Reading a Nanobody Interface Side Chain by Side Chain

The target is a DUF3969 family protein from Erysipelotrichia, or possibly one domain of it: MVIPKQFEGLQDLEAMLLTSILGTFVALSEDLISFRQAESYWLSDLTADLFEEMNLSEEIVNILHEGIRLKELIEFGNIYYDAIDKLIHDCKSLIANYYTEYQQEEESTFSSLLN

The starting binder is a 126-residue nanobody: QVQLVESGGGSVQAGGSLRLSCAASGNISNIWLIGWFRQAPGKEREGVAALQIASGKPYYADSVKGRFTVSLDNAKNTVYLQMNSLKPEDTALYYCAAFREFGFSSSVPRKEFLYWGQGTQVTVSA

Folding the sequences together gives this model.
Amino acid sequence: MVIPKQFEGLQDLEAMLLTSILGTFVALSEDLISFRQAESYWLSDLTADLFEEMNLSEEIVNILHEGIRLKELIEFGNIYYDAIDKLIHDCKSLIANYYTEYQQEEESTFSSLLN
Amino acid sequence: QVQLVESGGGSVQAGGSLRLSCAASGNISNIWLIGWFRQAPGKEREGVAALQIASGKPYYADSVKGRFTVSLDNAKNTVYLQMNSLKPEDTALYYCAAFREFGFSSSVPRKEFLYWGQGTQVTVSA
Repeated sequence: MVIPKQFEGLQDLEAMLLTSILGTFVALSEDLISFRQAESYWLSDLTADLFEEMNLSEEIVNILHEGIRLKELIEFGNIYYDAIDKLIHDCKSLIANYYTEYQQEEESTFSSLLN
Repeated sequence: QVQLVESGGGSVQAGGSLRLSCAASGNISNIWLIGWFRQAPGKEREGVAALQIASGKPYYADSVKGRFTVSLDNAKNTVYLQMNSLKPEDTALYYCAAFREFGFSSSVPRKEFLYWGQGTQVTVSA
């Protein structure tokens, strides 16, 4: 598979958005913000529709949809917090993968230039 | 492709009992949680009770603890909500919902992680 030598601006945006969404999930899990606050930031159908229109990756849009539906679990105690923890884990994995792929592409490009 | 059909609603006097049923059909093999929700006119929908399918572990909102019991009949793929000591404030449209597992490990499209029934009315008169 041919991977572009330069990182796309969209991929930088996705990494920044994932990081912000991760921060929102962490704040929710620690009871630092309410679910209503998280909706005003990221967790709304309007935001998910906008991300689809921007052609952001399916993984980000899916995490957003799962986050939006967390509100249905608020009354159920540990289930709510367990679901948030899973979404935190998924956000961390995607962020790490973006940086791992970026590092691999940089190293490959740099090595090619040295030859 | 999950279908949920509620039944068992009706009118009852305060202090009475009703049993709601949520029959699930379709692709239900990876449903993780079935929850009961209710919405009174002019109010936001609120969670009432839920059952983790594999473990049988129930969860209850504080407003219904001790009065409501959730259970599963595996043979019929049906979750029940037994409502005892009913109060006028329990009057609402009751929905069941089915949740697939959260996270990447669920391997389903994320828009399809939550399915709703059509609802069944419960009316409790003073």

The site is mostly helical, mixing charged residues such as the target's Glu66, Arg69 and Asp90 with leucines and isoleucines, beside a loop bearing Glu75 and Phe76. The nanobody meets it with all three CDR loops and part of its framework. Residues are numbered sequentially along each chain, without an antibody numbering scheme.

Every structure and outcome here is a computed prediction, and none has been measured at the bench. Each variant is built on and compared with the template, the best design so far. Mutations are always in the binder.

1. Problem: What does Y59W, a larger aromatic in CDR2, do? Solution: It is predicted to be damaging. The binder's Tyr59 rests against the target's Phe76 and Ile79, and tryptophan keeps both while adding Glu75. Farther away, however, CDR3 loses a backbone hydrogen bond to the target's Glu66 and a contact with Leu70. The bulkier ring may shift the binder at a cost that new CDR2 bonds to the target's Asp82 cannot repay.

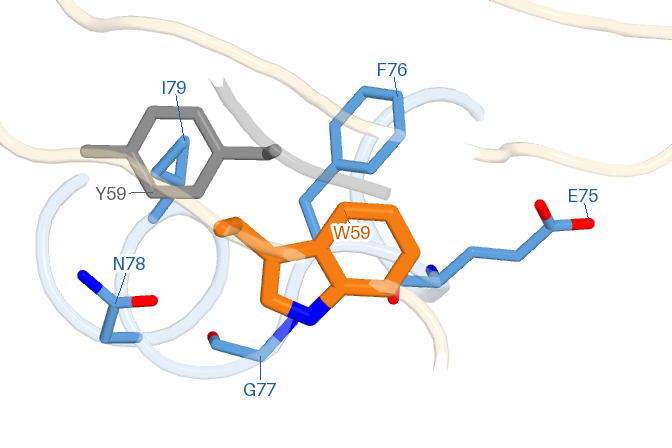
Y59W beside the target's Glu75, Phe76 and Ile79, with the old side chain gray, the new one orange and target residues blue. In every panel, a dashed line is a polar contact in that particular model; a bond that most other predictions lack is treated as absent in the text.

2. Problem: How does F104W, in CDR3, fare? Solution: The mutation is predicted to be tolerated, with no gain, so the template stays. The binder's Phe104 lies against the target's Glu59, Ile63, Asp90 and Leu94, and its backbone hydrogen-bonds to Asp90. Tryptophan preserves everything except the Ile63 contact, suggesting that either flat ring can cover this partly hydrophobic patch.

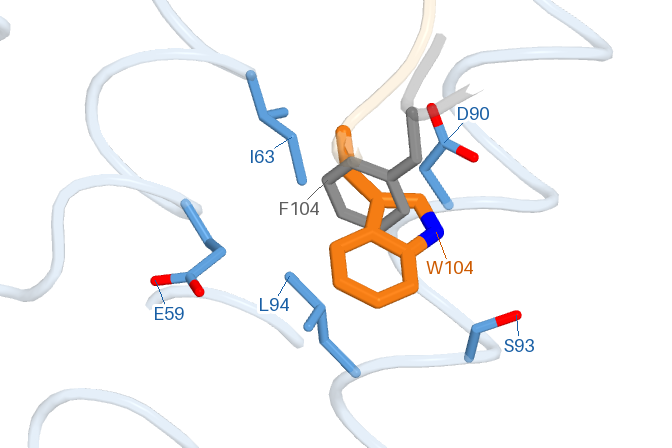
F104W among the target's Glu59, Ile63, Asp90 and Leu94.

3. Problem: And F104I, an aliphatic residue at the same position? Solution: The prediction is that it is damaging. Isoleucine retains the target's Ile63 and Leu94 and the bond to Asp90, but no longer reaches Glu59. With the rest of this CDR3 unchanged, a smaller branched side chain probably covers the patch less well than a ring.

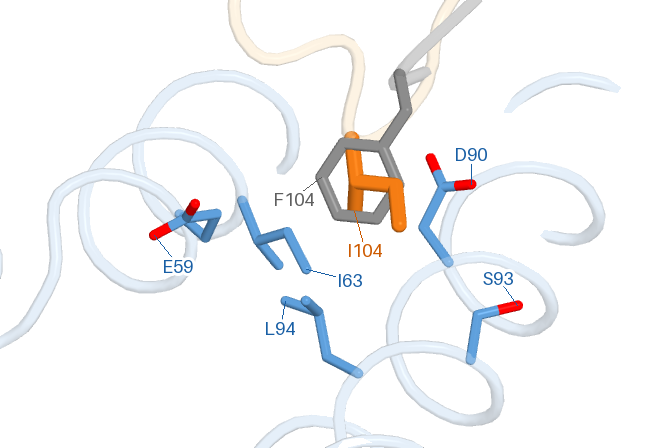
F104I with the target's Glu59, Ile63, Asp90 and Leu94.

4. Problem: What happens when R110L removes a charge from CDR3? Solution: This is predicted to be tolerated, leaving the template as it is. The binder's Arg110 only grazes the target's Asn62 and His65. Leucine settles against His65 to no net benefit, and the charge appears to contribute little.

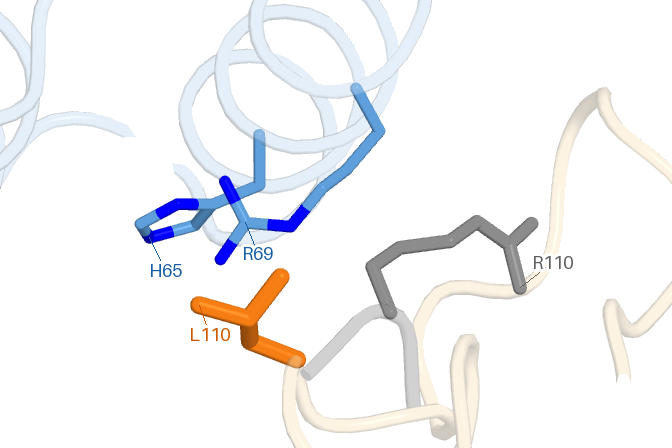
R110L near the target's His65 and Arg69, with the old binder overlaid on the new pose.

5. Problem: What comes of F99Y, which adds a hydroxyl to a CDR3 ring? Solution: A damaging effect is predicted. The binder's Phe99 touches the target's Glu72 and Leu73, whereas tyrosine keeps only Leu73. The salt bridge from framework Arg45 to the target's Glu72 also goes, as does the backbone bond to Glu66. Perhaps the hydroxyl lacks room and displaces its neighbors.

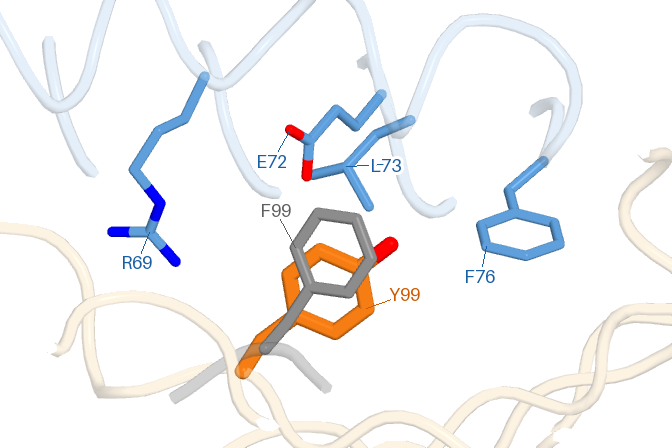
F99Y beside the target's Arg69, Glu72, Leu73 and Phe76.

6. Problem: How does F99Y/F102I/F104Y, replacing three CDR3 phenylalanines, compare? Solution: The combination is predicted to be severely damaging. No reliable bound arrangement emerges, so the new contacts cannot be read. In the template, the binder's Phe102 spans the target's Glu66, Leu70, Leu73, Ala83 and Leu87, which isoleucine might struggle to do. F99Y is already unfavorable alone, though, and the blame cannot be apportioned.

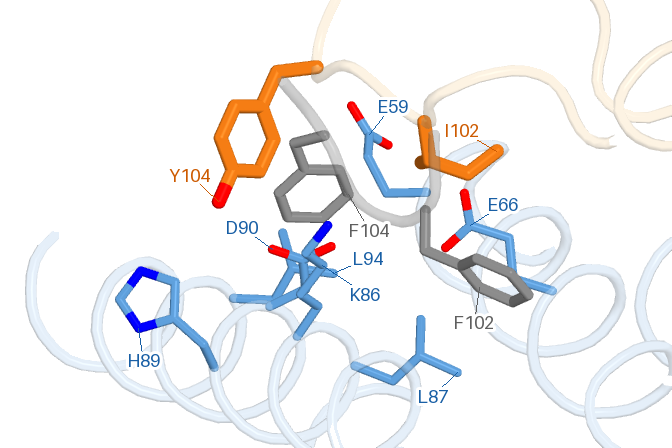
F102I and F104Y near the target's Glu66, Leu87, Asp90 and Leu94, with the variant laid onto the earlier design's pose.

7. Problem: What about R110N, a shorter polar residue in CDR3? Solution: It is predicted to be tolerated and essentially neutral, and is not kept. Where arginine skims the target's Asn62 and His65, asparagine skims just Asn62. One marginal contact seems to replace another.

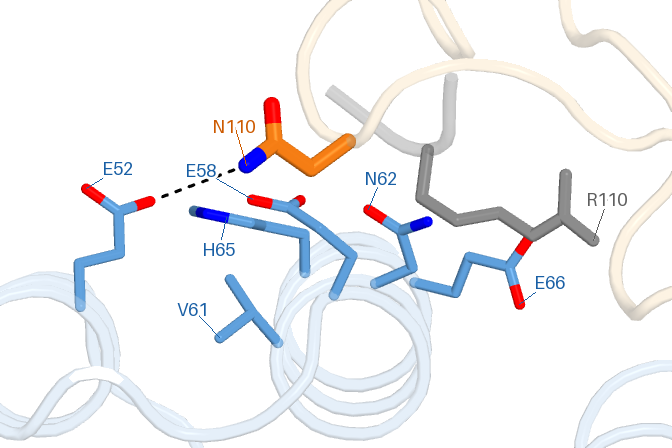
R110N near the target's Asn62, His65 and Glu66.

8. Problem: What follows from R110A, which trims that side chain to a methyl group? Solution: The mutation is predicted to be advantageous and enters the template. Unlike the loosely placed arginine, the binder's Ala110 sits against the target's His65 and makes a backbone hydrogen bond to Asn62. Neither leucine nor asparagine makes that bond, so small size probably lets the main chain approach the helix.

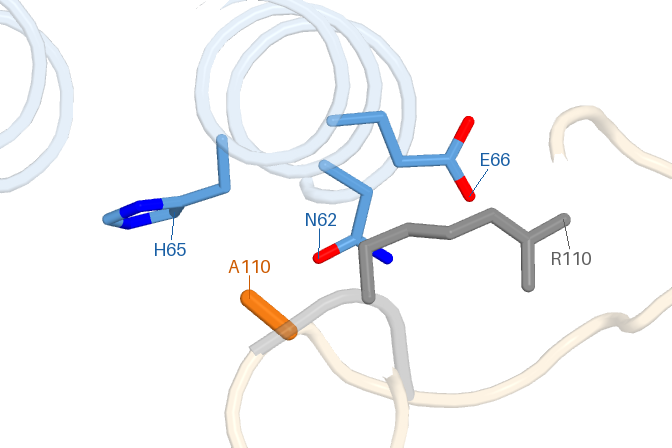
R110A beside the target's Asn62, His65 and Glu66.

9. Problem: What is the effect of S105Y, a bulky substitution in CDR3? Solution: It is predicted to be strongly damaging. Neither serine nor tyrosine holds a steady contact with the target, so local contacts do not explain this. Elsewhere, the binder's Glu101 loses its salt bridge to the target's Lys86, and the binder's Leu114 moves from Arg69 to Glu72. The loop may be changing shape.

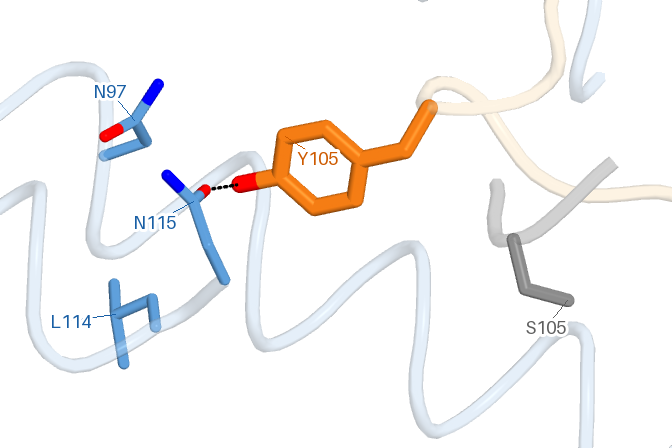
S105Y with the target's Asn97, Leu114 and Asn115, the old binder being overlaid on the new pose.

10. Problem: How does CDR3 respond to F104V? Solution: On its own, this mutation is predicted to be damaging. Valine touches only the target's Asp90, giving up Glu59, Ile63, Leu94 and the backbone bond. The binder's Phe102 also comes away from the target's Leu70 and Leu73. As with isoleucine, the side chain seems too small for the loop's present arrangement.

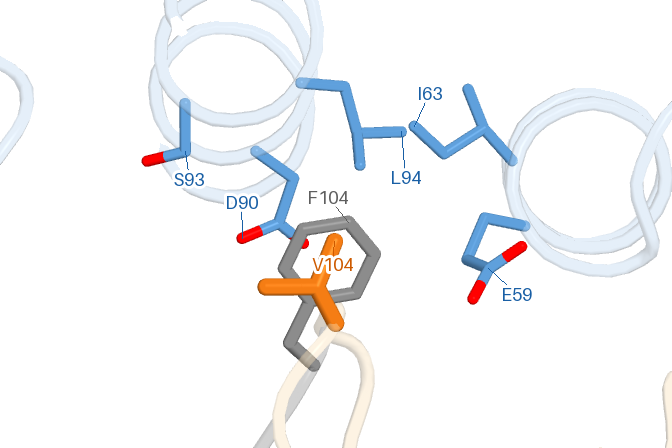
F104V among the target's Glu59, Ile63, Asp90 and Leu94.

11. Problem: What does V108I, one extra carbon in CDR3, change? Solution: Very little, as it is predicted to be tolerated without improving on the template. The binder's Val108 brushes the target's Asn62, and isoleucine has no lasting contact. This side chain probably contributes little to the interface.

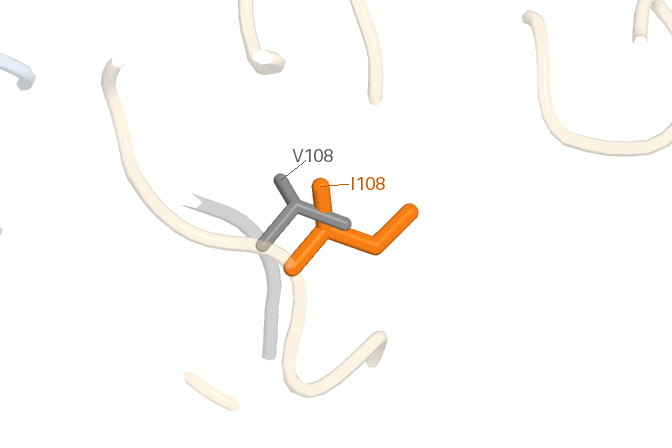
V108I, with no target residue close enough to be drawn.

12. Problem: What results from K57T/F104V/F113L, one mutation in CDR2 and two in CDR3? Solution: Together they are predicted to be advantageous, and all three carry forward. Binder position 57 has no steady contact before or after, and Val104 trades the ring's broad packing for glancing contact with the target's Glu66 and Asp90. Leu113 keeps phenylalanine's contacts with the target's Glu66 and Arg69, adding His65 and a backbone hydrogen bond to Arg69. The binder's Val108 gains a backbone bond to the target's Asn62 too. CDR3 may be reseating along this helix, which would explain why valine is now acceptable, but no single mutation can be credited.

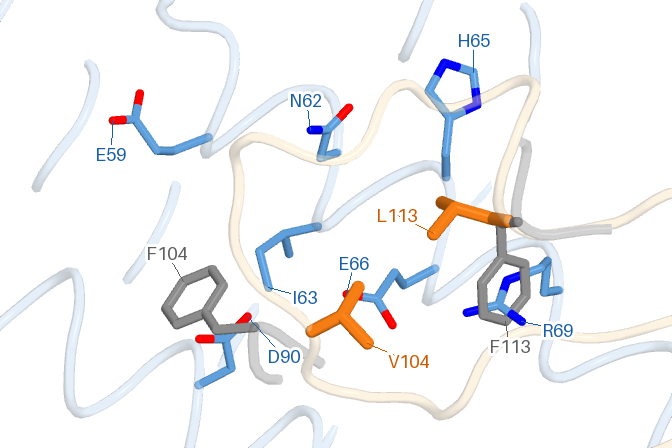
F104V and F113L with the target's Asn62, His65, Glu66, Arg69 and Asp90.

13. Problem: What does L113Y do to this CDR3? Solution: The predicted effect is highly damaging. Tyrosine hydrogen-bonds to the target's Asn62 and still touches Glu66, but forfeits leucine's packing on His65 and Arg69 and the backbone bond to Arg69. The binder's Phe102 also leaves the target's Arg69 and Leu70. The longer side chain seems to fit the reseated loop poorly, despite its new hydrogen bond.

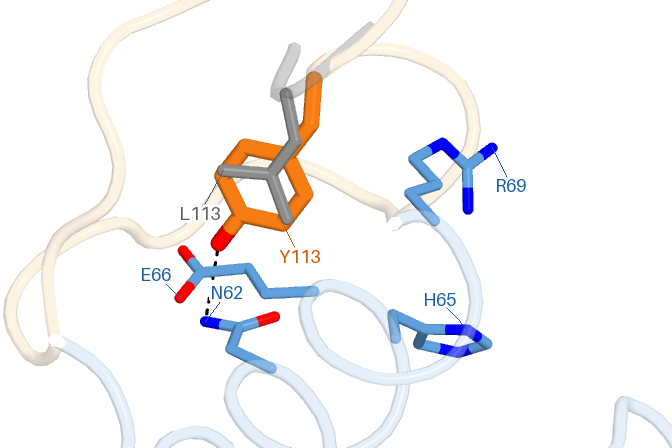
L113Y beside the target's Asn62, His65, Glu66 and Arg69.

14. Problem: How does F102N, a small amide in place of a CDR3 ring, turn out? Solution: It is predicted to be very damaging. The binder's Phe102 lies among the target's Leu70, Leu73, Ala83 and Leu87, and against Glu66, Arg69 and Lys86. Asparagine hydrogen-bonds to Glu66 and, through its backbone, to Lys86, but abandons the hydrophobic residues. Those polar bonds probably cannot replace the buried ring.

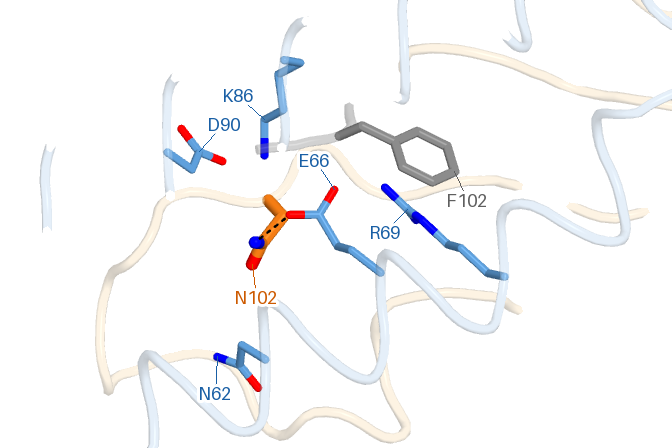
F102N near the target's Glu66, Arg69 and Lys86, with the old binder laid onto the new pose.

15. Problem: What happens when G103Q gives a CDR3 glycine a side chain? Solution: This is predicted to be advantageous, and the variant becomes the template. Glycine's backbone bond to the target's Glu66 disappears, and glutamine makes only slight contact with Asn62 and Lys86. Its neighbors rearrange, with the binder's Phe99 gaining the target's Arg69, Val104 gaining Glu59, and Phe102 exchanging Arg69 and Leu70 for Asn62. The Glu101 salt bridge to the target's Lys86 is lost. The contacts offer no clear explanation, though replacing a flexible glycine may favor a better loop shape.

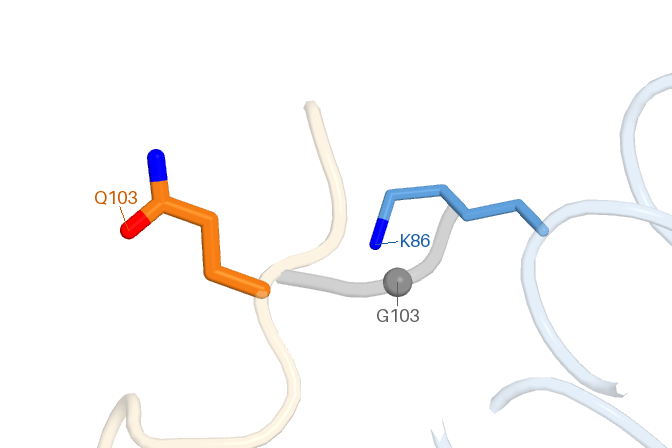
G103Q near the target's Lys86, with the old binder overlaid on the new pose.

16. Problem: How does L33M/S106P/L113F, spanning CDR1 and CDR3, perform? Solution: The set is predicted to be heavily damaging. The binder's Met33 keeps leucine's contact with the target's Ile79, while Phe113 retains the Arg69 bond and adds packing on Asn62 and Glu66. Pro106 loses serine's backbone hydrogen bond to the target's Asn62. Proline lacks an amide hydrogen and restricts the loop, making it a plausible cause, but the three effects are not separated.

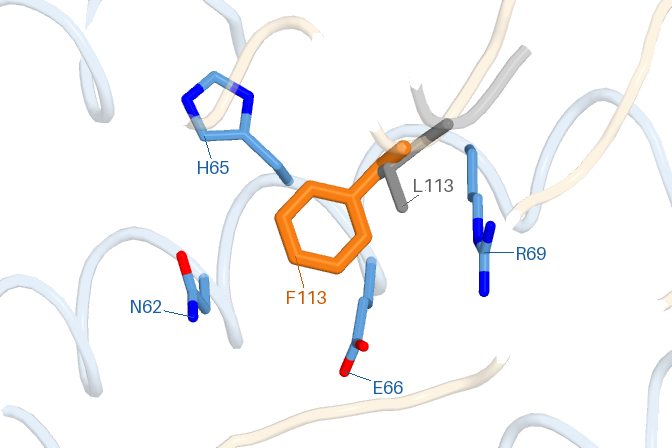
L113F among the target's Asn62, His65, Glu66 and Arg69.

The best design overall is variant 15, which carries K57T/G103Q/F104V/R110A/F113L. It is predicted to be far more favorable than the starting nanobody, with a confidently modelled interface.

Its sequence is: QVQLVESGGGSVQAGGSLRLSCAASGNISNIWLIGWFRQAPGKEREGVAALQIASGTPYYADSVKGRFTVSLDNAKNTVYLQMNSLKPEDTALYYCAAFREFQVSSSVPAKELLYWGQGTQVTVSA

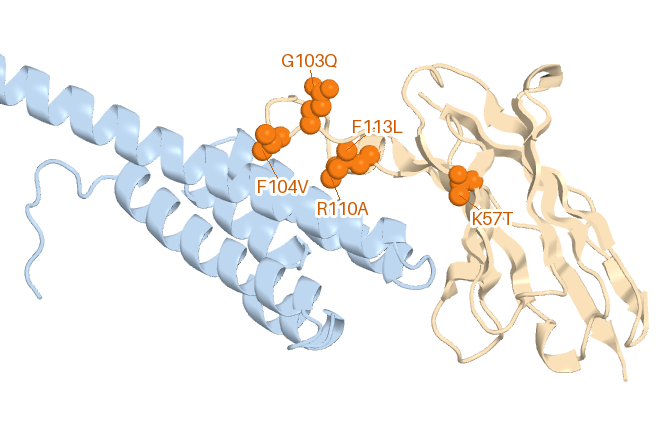
The final complex, with the target pale blue, the binder pale orange and side chains that differ from the start as orange spheres.

What does this target want from a binder? The predictions favor a CDR3 lying close along its helix, with backbone hydrogen bonds to the target's Asn62 and Arg69. Small alanine suits binder position 110, and leucine suits 113 in the final loop, both against the target's His65. Phenylalanine is favored at binder position 99, by the target's Leu73, and at 102, by Ile63 and Leu87. Position 104 depends on context, preferring an aromatic ring in the original loop but accepting valine alongside K57T/F113L.

Around that core, the binder's Trp32, Leu33, Phe37, Ala50 and Tyr59 cover the target's Phe76 and Ile79, while framework Glu44 and Arg45 form salt bridges with the target's Arg36 and Glu72. Of these binder residues, only Tyr59 is varied alone, so the others' importance is inferred from the model.

The predictions argue against a small polar residue at binder position 102, tyrosine at 99, 105 or 113, tryptophan at 59 and, less certainly, proline at 106. An added hydrogen bond appears to be worth little here if it costs hydrophobic packing or the close fit of the loop.